The target was a YdbC family protein from Brevibacillus choshinensis.

Target sequence: MLIKWIRCQVEPENKERFRIAQARWRALHGLPGFLGQAGGWNEQNPLEACIVSFWESEELYRNFMKHDHDAILEKTEQIHTNSQISVLLYKGSLSMENDPLPFPERLSSIVQRYLVMTVSHGVEEALSLREDALLLASGQSDRQPNEAIQVWLDLIPVRDLSLKSTSFYLEKTWLVN

Starting minibinder sequence: SAERFLRALESFAEDVEDDPEALRLVRKIIRALKSGEPISKEDLKAAKDAFYDRIDNSDLEDVFSQQ

All structures and outcomes here were computed rather than measured, and real binding may differ.

The first mutant combined I55G and D59E. The binder's loop residue I55 only grazed target R62, while D59, in helix 4, lay against target R143 and formed a salt bridge with it. The pair was predicted to bind worse than the starting design, which remained the reference. The mutant could not be placed reliably on the target, leaving the cause unclear.

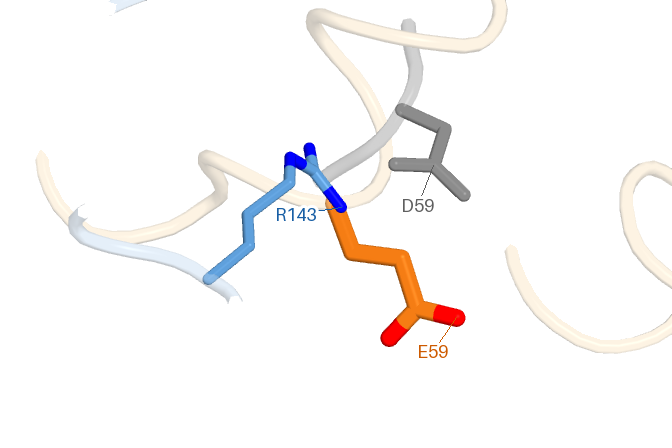
D59E beside target R143, with the old side chain gray, the new one orange and target residues blue. The close-ups each come from a single predicted structure, whose polar contacts are dashed; the text follows the consensus of the predictions, so the two can differ.

Next came N57D, D62S and Q67L. Binder N57, in a loop, had no lasting contact, D62 in helix 4 rested on target strand residues S86 and V87 and hydrogen-bonded to the V87 backbone, and the terminal Q67 brushed target L73. This mutant underperformed in silico. Its position was uncertain, and no single substitution could be blamed.

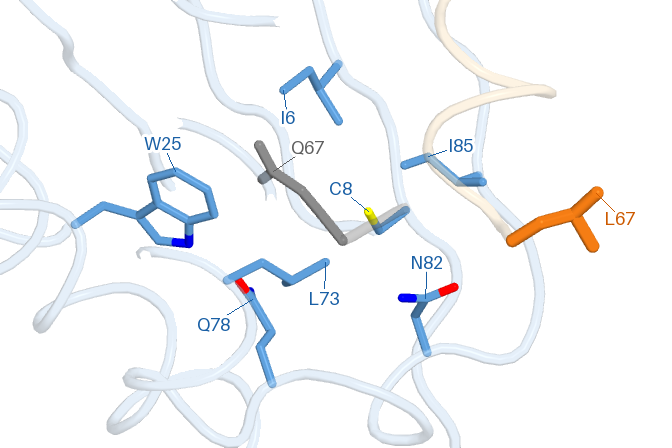
Q67L with target W25, L73, Q78 and I85, the mutant laid onto the reference pose.

Q67L was then paired with D49N, which removed a charge from a helix 3 residue with no stable target contact. The combination was predicted to be damaging. No dependable binding mode emerged, and the sparse contacts of the original residues offered no explanation.

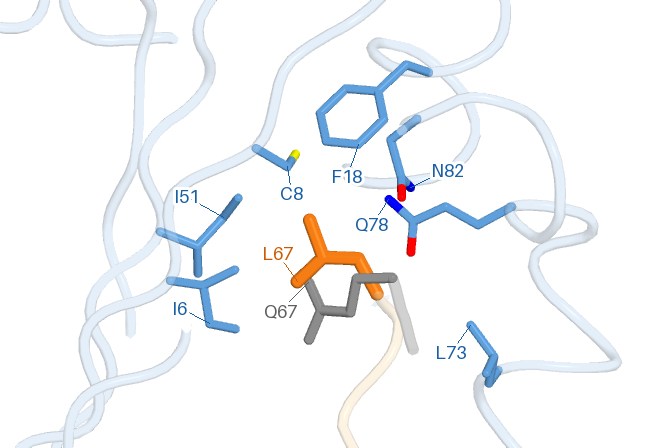
Q67L near target I6, C8, F18 and L73.

Another mutant carried just N57D and Q67L, at two positions that made little or no contact. It was predicted to bind far worse, again without a clear placement. The earlier version that also held D62S had lost less ground, hinting that serine at binder position 62 softened the loss.

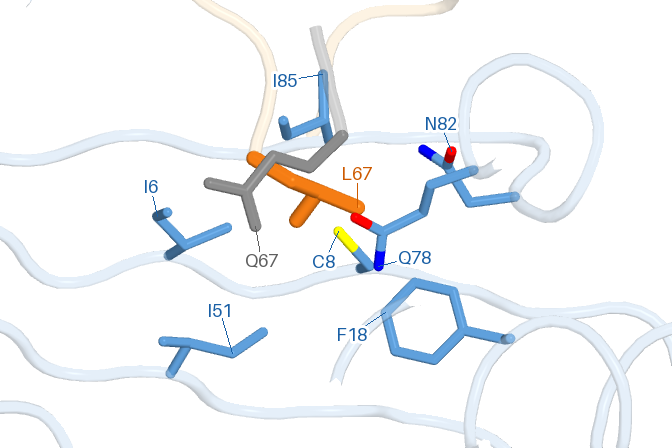
Q67L near target F18, Q78, N82 and I85.

Y52D, E61Y and D62S altered more closely engaged binder residues. Y52, in helix 3, lay across target R62, M65 and K66, with a backbone hydrogen bond to R62. E61, in helix 4, hydrogen-bonded to target Y61 and packed against it, V87 and L89, while D62 held the neighboring strand. The set was predicted to be highly damaging, and its geometry was unresolved. Aspartate probably could not cover the surface that the tyrosine ring had, though either other substitution may have contributed.

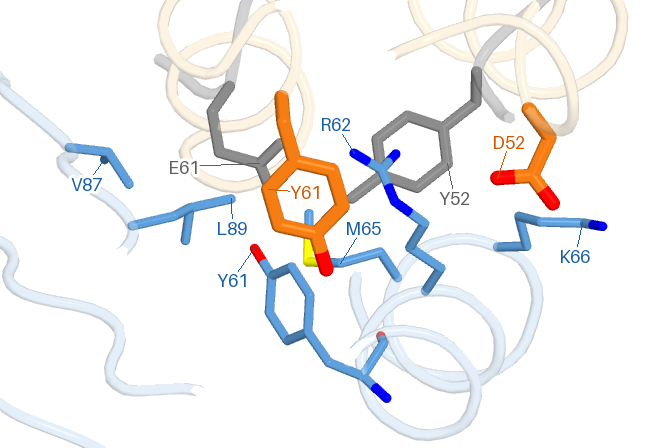
E61Y and Y52D with target Y61, R62, M65, K66, V87 and L89, the mutant laid onto the reference pose.

K41R, E61S and S65H followed. Binder K41, in helix 3, formed a salt bridge with target E74, E61 sat against target Y61, and S65 in helix 4 hydrogen-bonded to target K4 and, through the backbone, to H69. The mutant underperformed the reference in silico and had no trustworthy placement. Serine may have been too short to do the work of E61, or histidine too bulky for the space around S65.

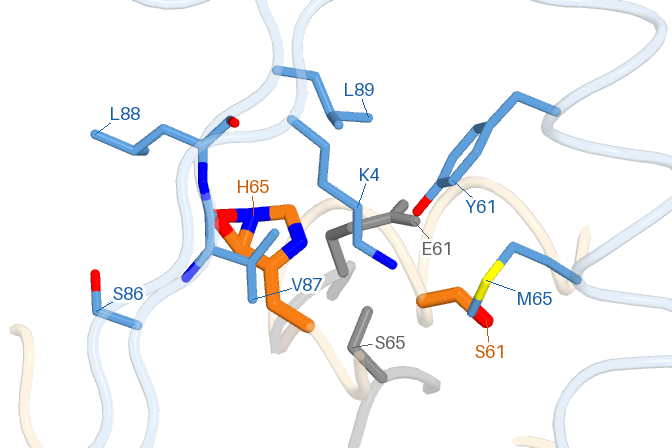
S65H and E61S with target K4, Y61, M65, V87 and L89.

D59E, at the salt bridge to target R143, was next combined with Q67L, beside target L73. Predicted binding was much worse. With the complex poorly defined, the contacts could not show why lengthening an acid and making the tail greasier cost so much.

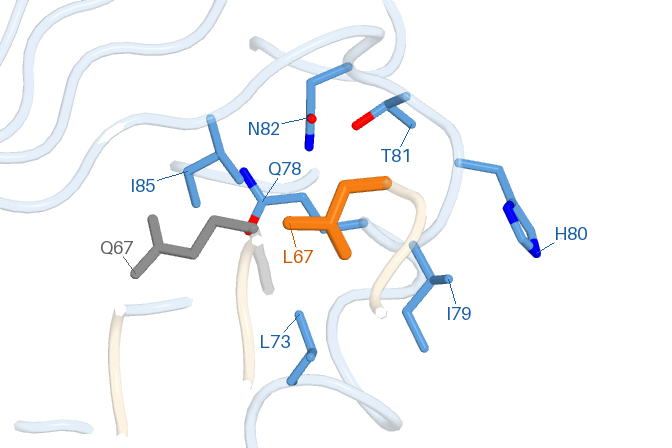
Q67L with target L73, Q78, N82 and I85, the mutant laid onto the reference pose.

S1A, D53E and Q66L touched both ends of the binder and helix 3. S1 skimmed target Q84, D53 leaned on target K66 in a salt bridge, and Q66 lightly met target L73 and I85. Together they were predicted to be damaging. The model settled on no firm arrangement, so the roles of the longer acid and the lost amide remained open.

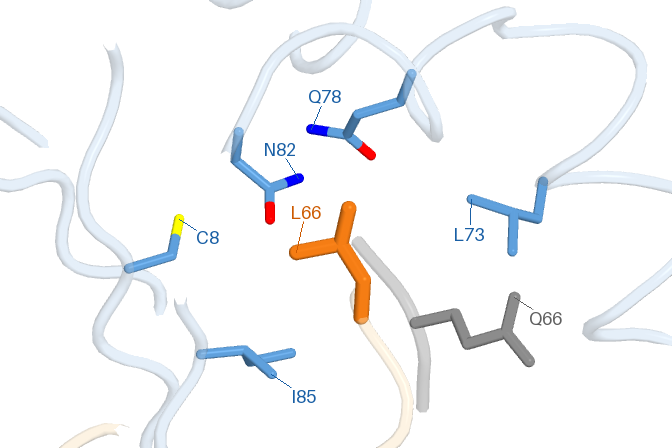
Q66L near target L73, Q78, N82 and I85.

E61Q, Q66R and Q67N neutralized the glutamate facing target Y61 and replaced both loosely engaged tail glutamines. This mutant underperformed by a wide margin in silico and lacked a credible placement. Glutamine keeps nearly the shape of glutamate, so the charge at binder position 61 may matter, but the tail substitutions could equally have been responsible.

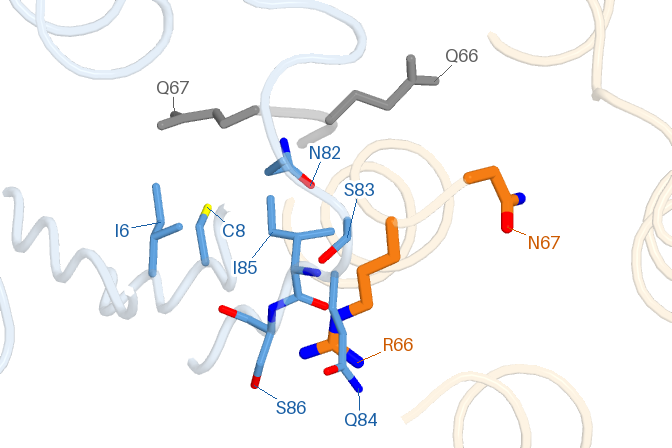
Q67N and Q66R with target N82, Q84, I85 and S86, the mutant laid onto the reference pose.

I55G, D62S and Q67L were then brought together, replacing the binder's light contacts with target R62 and L73 and the aspartate on the target strand. The mutant was predicted to bind better and became the reference. S62 kept the hydrogen bond to the V87 backbone and still packed against V87, while G55 and L67 remained marginal contacts. Elsewhere, binder R4 and K45 gained hydrogen bonds to the backbones of target I85 and K66, respectively, and D49 came to rest on K66. A smaller residue at 62 and a more flexible loop may have let the binder settle differently. Each substitution had appeared in a losing mutant, so the benefit seemed to depend on the combination.

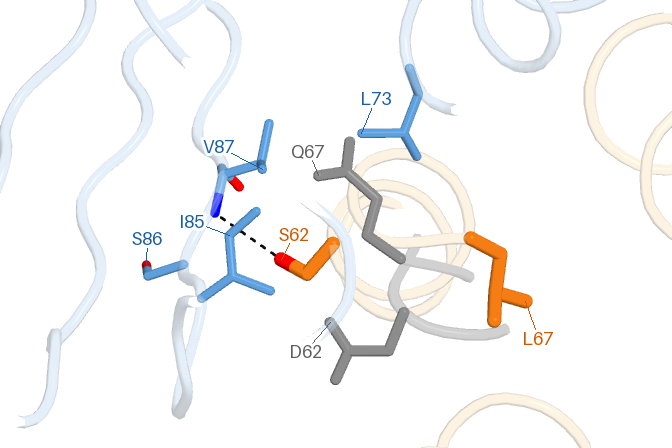
Q67L and D62S with target L73, I85, S86 and V87, the old binder laid onto the new pose.

On this background, D49T and E61R replaced the binder acids that lay against target K66 and against Y61, V87 and L89. They were predicted to be severely damaging, and no reliable complex was obtained. Arginine may have been repelled by nearby target K4 and R62. Every replacement of E61 had now accompanied a loss, although none was tested alone.

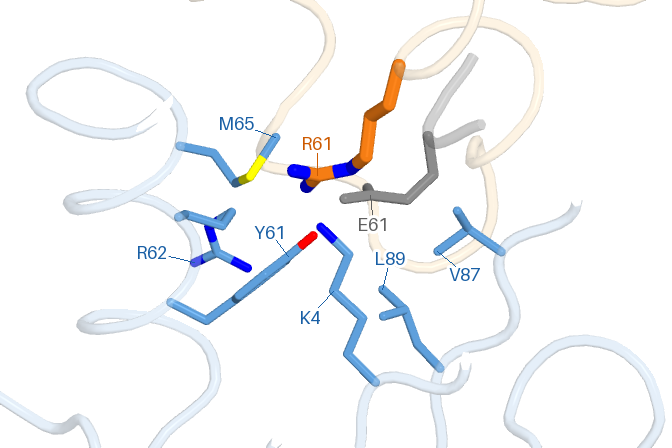
E61R with target K4, Y61, R62, V87 and L89, the mutant laid onto the reference pose.

K45D, D56R and S65Y reversed two charges and enlarged a serine. Binder K45 hydrogen-bonded to the backbone of target K66, loop residue D56 had no persistent partner, and S65 bonded to target K4 and H69. The mutant was predicted to bind far worse and could not be positioned with confidence. Like histidine earlier, tyrosine may have crowded position 65, and aspartate at 45 could not donate the lysine's hydrogen bond.

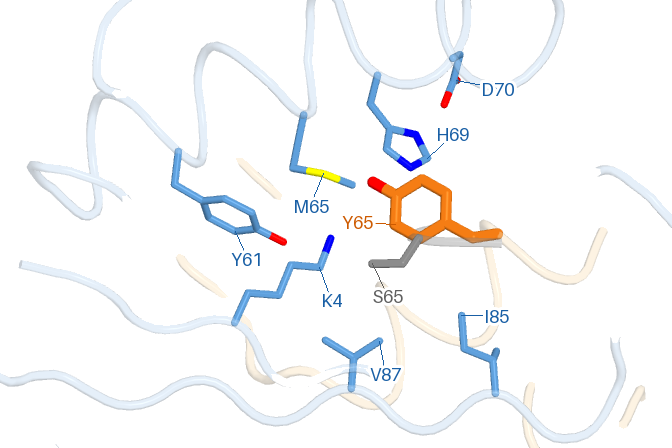
S65Y with target K4, M65, H69 and D70, the mutant laid onto the reference pose.

D53E and S58E changed the binder's salt bridge partner for target K66 and a loop serine at the edge of target R143. The pair underperformed in silico. Yet E53 kept its salt bridge, E58 formed one with R143 while packing against it and L88, and binder S62 picked up target I85. These contacts did not explain the loss, a reminder that an added salt bridge need not improve a design.

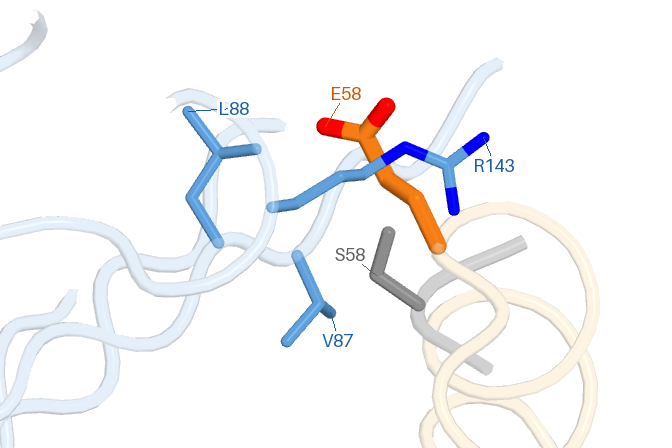
S58E with target V87, L88 and R143.

D49R and S58G came next, at binder residues that rested on target K66 and grazed R143, respectively. They were predicted to be advantageous and were carried forward. R49 made only slight contact with K66, G58 stayed at the fringe of R143, and binder K45 lost its hydrogen bond. However, binder K48 now packed against target M65, and L67 reached target F18. Glycine may have eased the turn into helix 4, which would fit the poorer result with glutamate there, but its effect was not isolated.

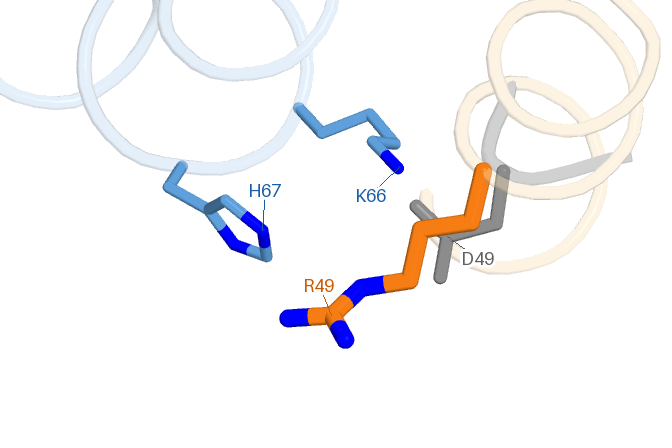
D49R beside target K66 and H67.

R49N, N57D and D59E followed. Binder R49 scarcely met target K66, while N57 now lay against target R143 and D59 formed a salt bridge with it. The mutant outperformed the reference in silico and replaced it. N49 packed against K66 and D57 against R143, although E59 kept only a glancing contact with R143 and binder K48 left target M65. Removing a positive charge beside K66 and adding a negative one near R143 plausibly helped. All three new residues had featured in losses on the starting design, so their value probably depended on the intervening changes.

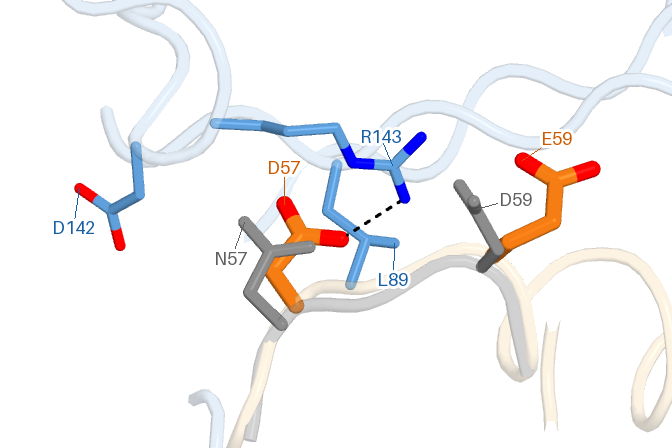
N57D and D59E with target L89, D142 and R143.

E14A, in binder helix 1, and F51Y, in helix 3, altered residues with no sustained target contact. This mutant was predicted to bind better and became the reference. Neither new residue engaged the target steadily, so direct contacts did not account for the gain. An effect on the binder's own fold was possible, since alanine favors helices.

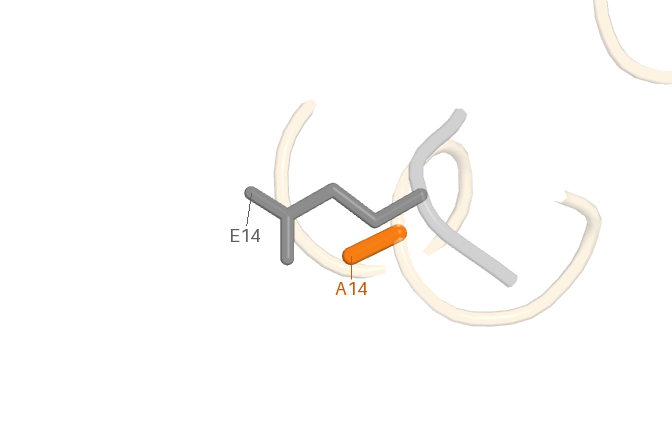
E14A, with no target residue close enough to be drawn.

D57W, S62L and Q66W introduced large hydrophobic side chains. In the reference, binder D57 formed a salt bridge with target R143 and lay against L89, S62 hydrogen-bonded to the V87 backbone, and Q66 hydrogen-bonded to N82 while resting on I85. The mutant underperformed badly in silico. W57 packed against target E58, L89 and D142, L62 against I85 and V87, and W66 against I6, Q78 and I85, but the old residues' polar bonds were gone. Although binder S65 regained a backbone hydrogen bond to target H69, E61 lost V87, and L67 lost F18 and Q78. The added bulk apparently displaced useful packing without making up for the lost bonds.

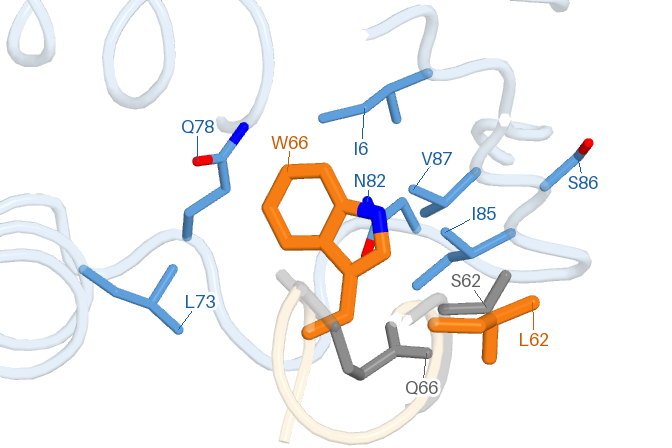
Q66W and S62L with target I6, Q78, N82, I85 and V87.

The best design overall was therefore the one completed by E14A and F51Y. It also carried D49N, I55G, N57D, S58G, D59E, D62S and Q67L relative to the start, and was predicted to bind far better than that design, with a confidently modelled interface.

Final sequence: SAERFLRALESFAADVEDDPEALRLVRKIIRALKSGEPISKEDLKAAKNAYYDRGDDGELESVFSQL

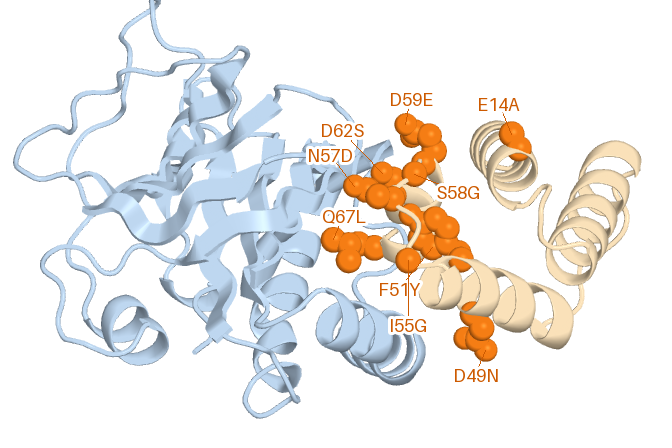
The final complex, with the target pale blue, the binder pale orange and side chains that differ from the start as orange spheres.

The predictions favored a binder that engaged both the target's helical face and its adjacent strand. On the helix, binder Y52 supplied an aromatic ring across target R62, M65 and K66, flanked by acidic D53 and neutral N49 at K66 and by basic K48 at D70. Along the strand, they favored glutamate at binder 61 against target Y61, V87 and L89, small hydroxyl side chains at 62 and 65 for the V87 backbone and K4, and R4 bonding to the I85 backbone.

Target R143 was best served by a flexible, acidic loop, with binder D57 and E59 both forming salt bridges in the final model and G58 making a backbone hydrogen bond. At the tail, binder Q66 offered an amide to target N82, and L67 fitted among target F18, W25, L73, Q78 and I85. The predictions argued against replacing Y52 or E61, lengthening D53, enlarging S62 or S65, or trading the polar bonds at 57 and 66 for hydrophobic bulk. These preferences all came from combined substitutions, and several residues that accompanied early losses were favored in a different background.